# Side-chain changes in a minibinder against YajD

An asparagine at the start of a short helix, just beyond an exposed valine, marks one side of the binding site on YajD, a putative HNH nuclease from Bacillota. The other side is a helix bearing lysines and arginines around a small hydrophobic patch.

Target sequence, possibly a single domain: MNLYKTPKWIRKRIVILKRDEYMCRECKRYGKTTAATTVHHVIPVEKDLKLAFVNNNLLSLCASCHDAMHDRITNELTALGSLWVTRLGLSPHLEK

Starting minibinder, 84 residues: MKSMEEIIRELAREAEEDGEFSSLKQLDLLVFYVAVDLGIPISKEFESELGRELFEAVMEGKSVDEIADILIRRFKEYKKEKGL

This is the structural model for those sequences.
């Protein structure tokens, strides 16, 4: 099932964009006001489905910042993506 | 078709499981999420008042079912009050 086409995701995206004031949170860190175009999973859905709808795992980003979160070839988190994992207190050690 | 009560209980349960009872800000977001899911426009005053009420209930040790009961009551009252 494509999670991104579900009504649940569509509504959650609305909520997260409102939380983030429709601004890219990464650009905001550098004092720039940039409109968000996507809601990004900090811990990818394929790594932990239980975090797919968790507010703290969801981050509003512009296209360029979103592209900077993962290496397109290896699909691994970049240094920037990994910093957001730490910044938000997300842990791959969470008990199931 | 899910009832208002079923929708709210599911959302409250999910929020608790996700650790989203942990702050006033998360509970304000829960109120907004409930409103979006029900298709009911709410005022900022209602959102913040209810978010505060939920946070106080969580601080008092209320269960997820008791939190859902508060949401159900307040949304039913709001709906009646606004003629929705």
């Amino acid at each position: 099932m494509n999670l991104y086409k579900t009504p649940k995701w569509i509504r959650k995206r609305i909520v997260i964009l409102k939380r983030d004031e429709y601004m890219c949170r990464e650009c905001k860190r550098y004092g720039k006001t940039t409109a968000a175009t996507t809601v990004h999973h900090v811990i990818p859905v394929e790594k932990d489905l239980k975090l797919a709808f968790v507010n703290n795992n969801l981050l509003s980003l512009c296209a360029s910042c979103h592209d900077a979160m993962h290496d397109r070839i290896t699909n691994e988190l970049t240094a920037l993506g990994s910093l957001w994992v730490t910044r938000l207190g997300l842990s791959p050690h969470l008990e199931k | 078709m899910k009832s208002m009560e079923e929708i709210i209980r599911e959302l409250a349960r999910e929020a608790e499981e996700d650790g989203e009872f942990s702050s006033l800000k998360q509970l304000d977001l829960l109120v907004f999420y409930v409103a979006v899911d029900l298709g009911i426009p709410i005022s900022k005053e209602f959102e913040s008042e209810l978010g505060r009420e939920l946070f106080e209930a969580v601080m008092e040790g209320k269960s997820v079912d008791e939190i859902a009961d508060i949401l159900i009551r307040r949304f039913k009252e709001y709906k009646k009050e606004k003629g929705l």

All structures and binding outcomes described here were computational estimates, and none was measured. Each step mutated the baseline, the best design up to that point, and was compared with it. Mutations always refer to the binder.

## 1. E20D

E20D was expected to hurt binding severely. From a binder loop, E20 had packed against target N55 and hydrogen-bonded to its backbone, whereas the variant could not be placed reliably on the target. Aspartate keeps the charge but is one carbon shorter, suggesting that reach mattered. E20 was retained.

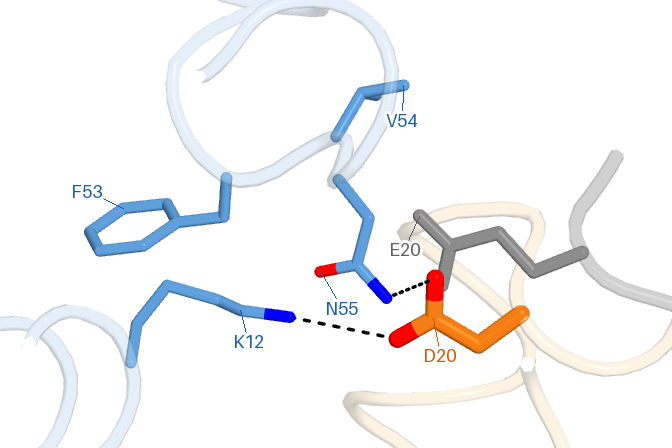
E20D near target V54 and N55, with the old side chain gray, the new one orange and target residues blue. Each close-up shows one of several predicted models, with close polar atoms joined by dashes; the text goes by what most predictions agree on, which may be fewer bonds.

## 2. D18Q

D18Q was expected to help, and it became the baseline. Both residues, in the binder's first helix, lay against target V54, so no new partner explained the gain. A longer, uncharged amide may have suited this nonpolar neighbor better than a short carboxylate, which is costly to shield from water.

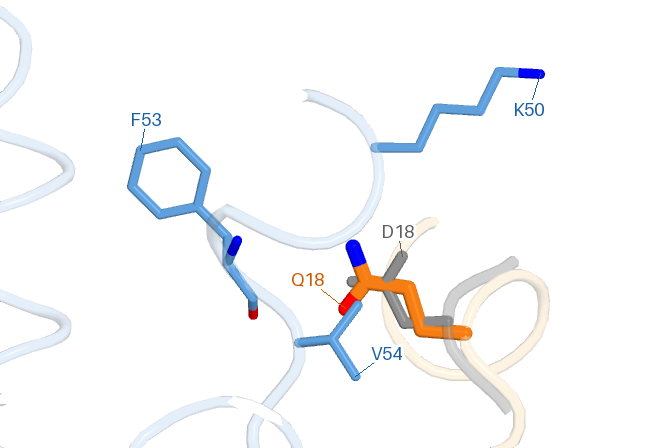
D18Q beside target K50, F53 and V54.

## 3. L29Q/F32M

The pair L29Q/F32M was expected to hurt badly and was discarded. In the second helix, L29 had covered target V15 and R19, while F32 had rested on I14, V15 and K18. No dependable complex emerged with the mutations. Adding polarity and removing a ring probably disrupted this hydrophobic cluster, though their shares could not be separated.

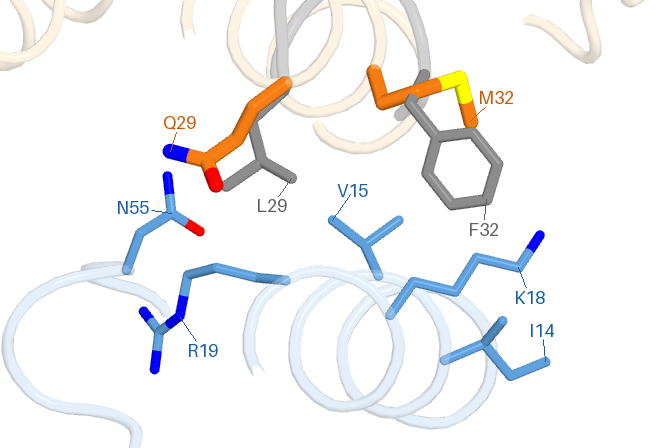
L29Q/F32M with target I14, V15, K18 and R19.

## 4. Q18H/E20F

With Q18H/E20F, predicted binding suffered heavily. Q18 had touched target V54 and E20 had engaged N55, but the variant's position was uncertain. Phenylalanine cannot replace a carboxylate's hydrogen bond, which offered one explanation, while the histidine's own effect remained unknown. Neither was kept.

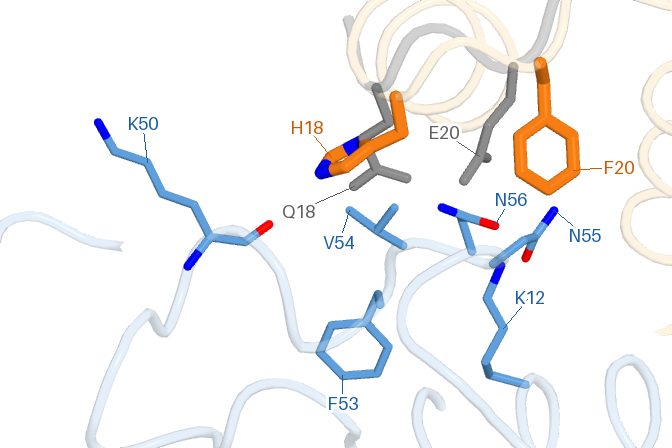
Q18H/E20F laid onto the earlier design's pose, near target V54 and N55.

## 5. E20K

E20K was expected to hurt greatly and was rejected. No credible binding arrangement replaced the one in which glutamate met the backbone of target N55. Lysine is long enough, but it donates hydrogen bonds where glutamate accepts them, and its charge probably suited this basic surface poorly.

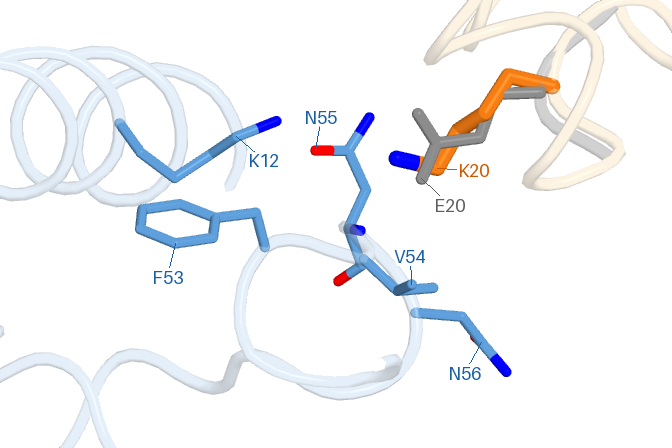
E20K laid onto the earlier design's pose, near target K12 and N55.

## 6. Q18E

A large predicted loss followed Q18E, so glutamine stayed. Q18 had sat against target V54, and its nearly identical acidic counterpart left the complex poorly defined. Because the shorter aspartate had been tolerated in the starting design, charge alone was an incomplete explanation. Glutamate may have carried that charge farther into an unsuitable environment.

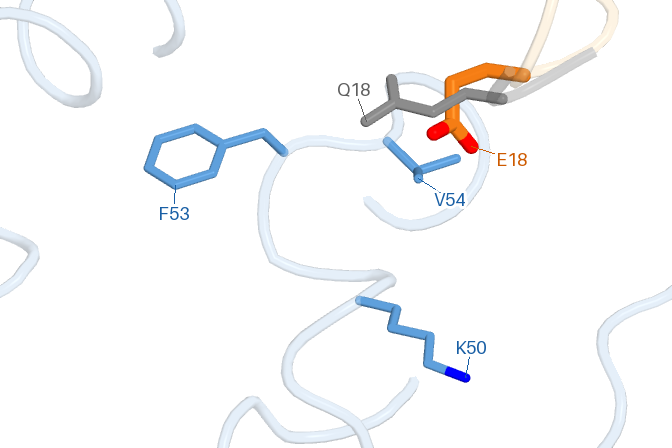
Q18E beside target K50, F53 and V54.

## 7. Q26M

Q26M was expected to hurt markedly and went no further. From the second helix, Q26 had hydrogen-bonded to target N55, while the methionine variant had no trustworthy placement. A thioether is a poor substitute for an amide's donor and acceptor, so this position appeared to prefer the polar group.

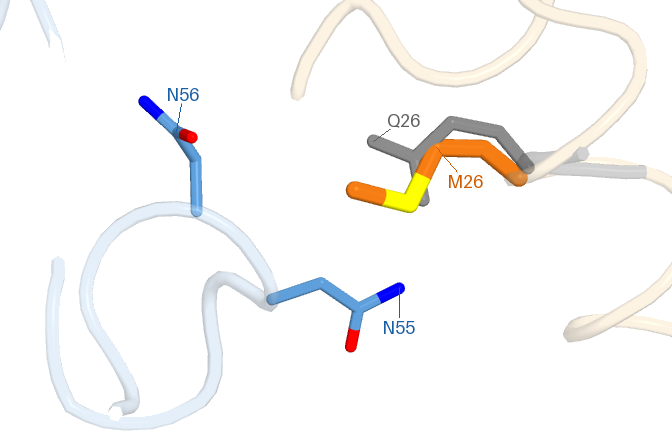
Q26M laid onto the earlier design's pose, near target N55 and N56.

## 8. I40V/F55Y

Together, I40V/F55Y were expected to help, and both entered the baseline. Neither binder position 40, in a loop, nor binder position 55, in the third helix, touched the target consistently before or after. Contacts therefore did not explain the gain. Removing a methyl group and adding a hydroxyl may have adjusted the binder's own packing, but neither mutation could be credited alone.

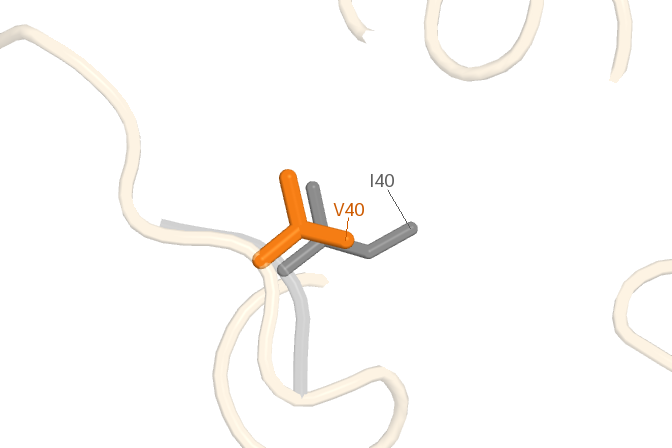
I40V, with no target residue close enough to be drawn.

## 9. E47K

Reversing a charge through E47K was expected to hurt severely. E47, in the third helix, had formed a salt bridge with target K18, and the variant lacked a well-defined binding mode. Setting lysine opposite lysine presumably exchanged attraction for repulsion. The baseline kept E47.

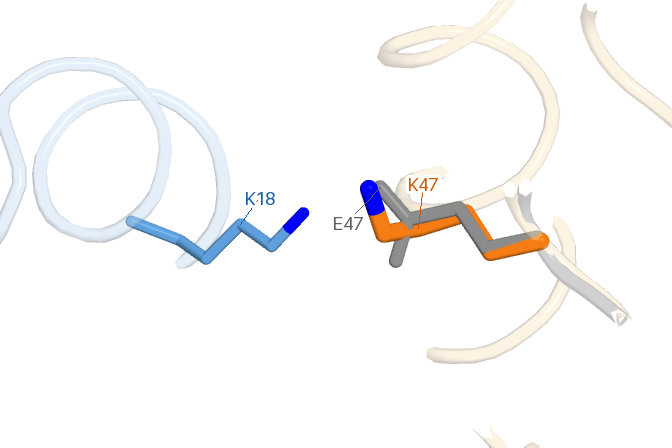
E47K laid onto the earlier design's pose, opposite target K18.

## 10. Q18E/F32Y

Q18E/F32Y was expected to hurt substantially and was dropped. The original residues had contacted target V54 and the I14, V15 and K18 patch, respectively, but the variant could not be positioned with confidence. Q18E had been similarly damaging alone in step 6, so this result said little about the tyrosine.

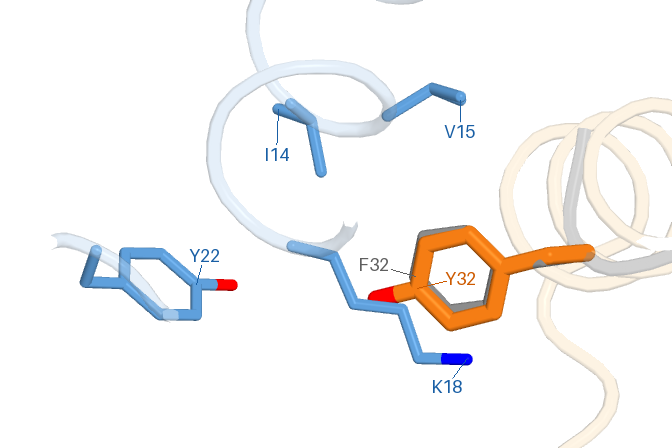
F32Y with target I14, V15, K18 and Y22.

## 11. E14Q/E20S

Predicted binding fell sharply with E14Q/E20S, and the baseline stood. E14, in the first helix, had formed a salt bridge with target K8, and E20 by now made both a backbone and a further hydrogen bond with N55. The variant gave no reliable complex. Two negative charges were removed, and serine probably fell short of N55, but the effect of E14Q was not isolated.

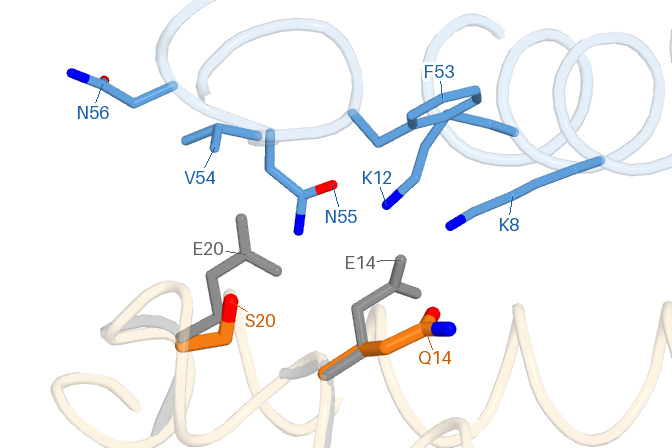
E14Q/E20S laid onto the earlier design's pose, near target K8 and N55.

## 12. Q26H

Q26H was expected to hurt considerably and was set aside. Glutamine had hydrogen-bonded to target N55, whereas histidine left the binder's placement unresolved. Histidine can also form hydrogen bonds, so, taken with Q26M, the result suggested a need for glutamine's shape and flexibility as well as its polarity.

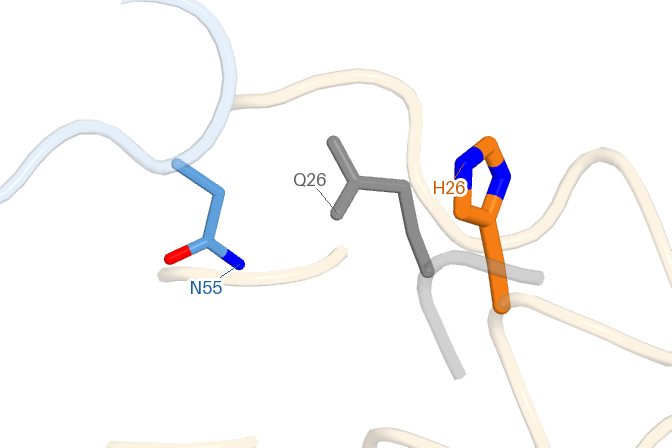
Q26H beside target N55.

## 13. E20Q

For E20Q, the expected harm was large, and glutamate was retained. The hydrogen bonds and packing between E20 and target N55 gave way to an uncertain complex. Glutamine preserves length while removing charge, the converse of E20D. The two steps together implied that this position needed both.

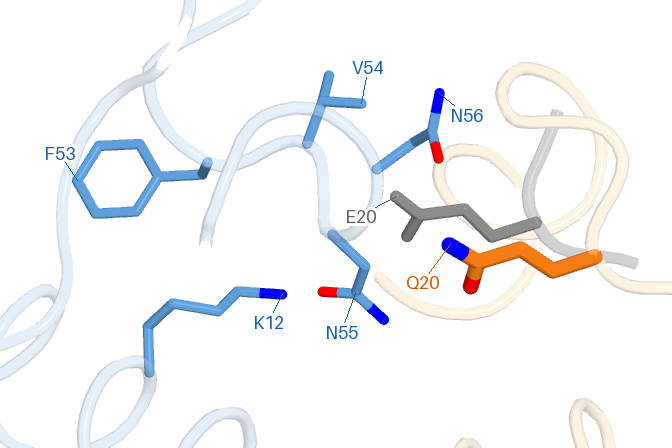
E20Q near target K12, V54 and N55.

## 14. Y33M

Y33M was expected to hurt, though less drastically, and was not adopted. In the second helix, Y33 had lain across target K12 and V15, but methionine touched only V15. The hydrogen bond from binder Q26 to target N55 also disappeared. Leaving K12 without a partner plausibly contributed to the loss.

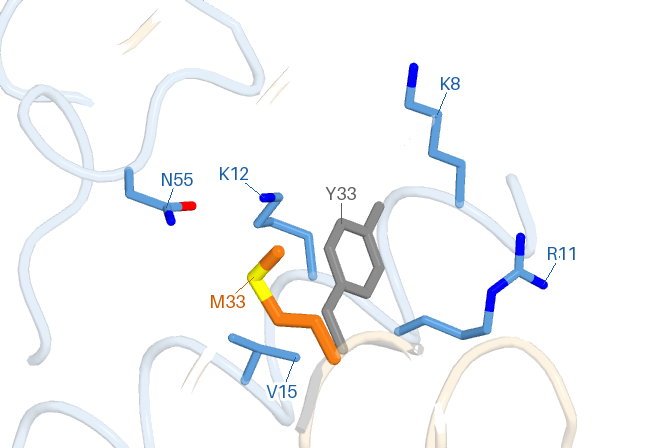
Y33M with target R11, K12 and V15.

## 15. D37E

D37E was expected to make little difference, so D37 remained. Either acid, placed in the second helix, packed against target R11 and formed a salt bridge with it, suggesting that the flexible arginine accommodated both lengths. Elsewhere, binder Q18 took over the hydrogen bond to the target N55 backbone from E20, and Q26 lost its bond to N55.

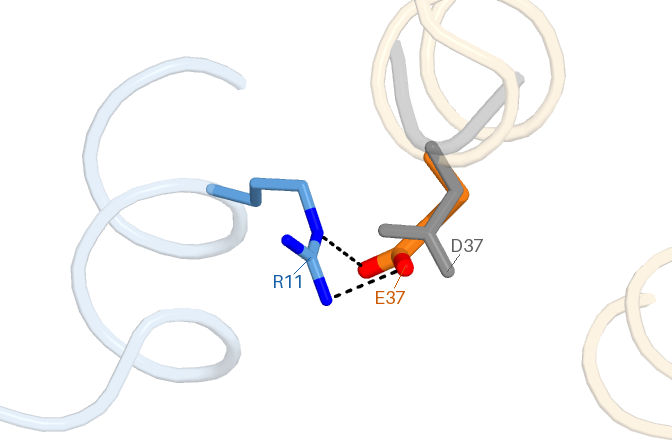
D37E opposite target R11.

## 16. E20R/D37K

The double reversal E20R/D37K was expected to hurt badly and was rejected. E20 had engaged target N55 and D37 had paired with R11, but no convincing complex was obtained with basic residues in their place. Repulsion from the positively charged site was a likely cause, although the damage could not be assigned to either mutation.

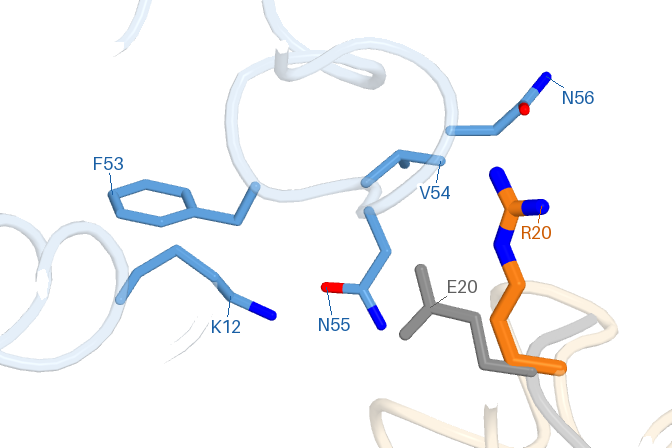
E20R laid onto the earlier design's pose, near target K12 and N55.

## 17. F32Y

On its own, F32Y was expected neither to help nor to hurt appreciably, and the baseline kept F32. Tyrosine preserved the packing against target V15 and K18 but no longer touched I14. The ring appeared sufficient to tolerate an added hydroxyl, supporting Q18E as the main cause of the loss in step 10.

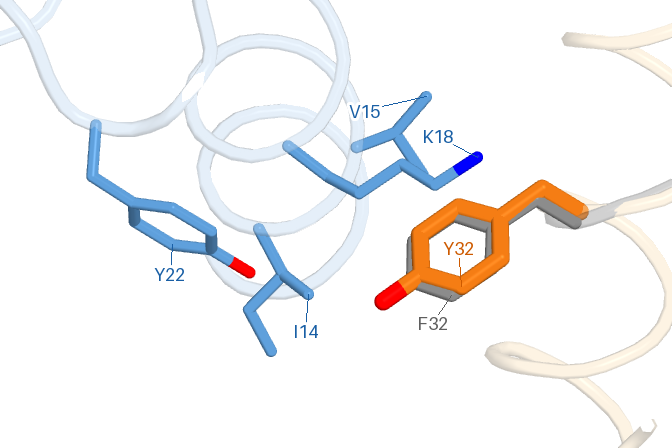
F32Y with target I14, V15, K18 and Y22.

## 18. Y33E

Y33E was expected to help and was carried forward. Glutamate kept the contact with target V15 and replaced tyrosine's packing against K12 with a salt bridge. Binder Q18 gained a hydrogen bond to the target N55 backbone, while E20 lost its backbone bond and Q26 lost its bond to N55. The same rearrangement had brought no benefit in step 15, making the new charge pair the likelier source of improvement.

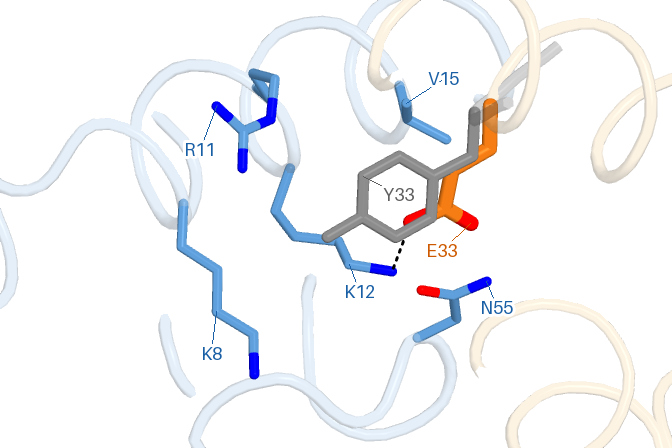
Y33E with target R11, K12 and V15.

## What the predictions favored

The best design carried D18Q/Y33E/I40V/F55Y. It had a confidently modelled interface and was predicted to bind far better than the starting design.

Final sequence: MKSMEEIIRELAREAEEQGEFSSLKQLDLLVFEVAVDLGVPISKEFESELGRELYEAVMEGKSVDEIADILIRRFKEYKKEKGL

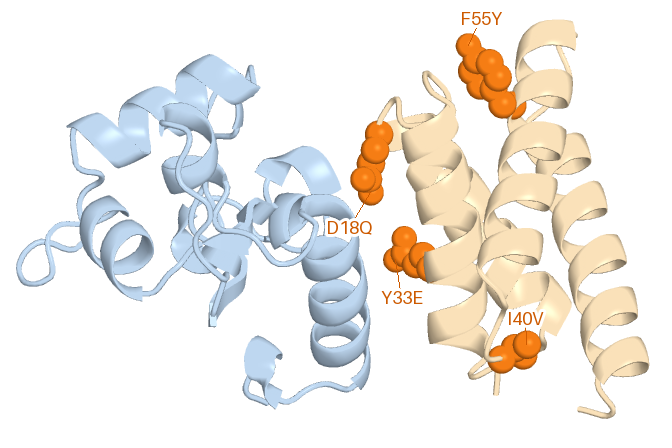
The final complex, with the target pale blue, the binder pale orange and side chains that differ from the start as orange spheres.

Along the target's basic helix, the predictions favored a hydrophobic center bordered by acids. Binder L29, F32 and V36 covered target V15 and neighboring side chains, with either phenylalanine or tyrosine acceptable at position 32. Around them, binder E33, D37 and E47 paired with target K12, R11 and K18, respectively, and position 37 accepted either acid.

Near target V54 and N55, the preferences were narrower. Glutamine was favored at binder position 18, and position 20 appeared to need both the length and the charge of glutamate. Q26 tolerated neither replacement tried, although its hydrogen bond was absent from the final model. The V40 and Y55 pair in the binder was favored without any steady target contact.

The predictions argued against basic residues in place of the interface acids, glutamate at position 18, methionine at position 33, and weakening the hydrophobic pair at positions 29 and 32.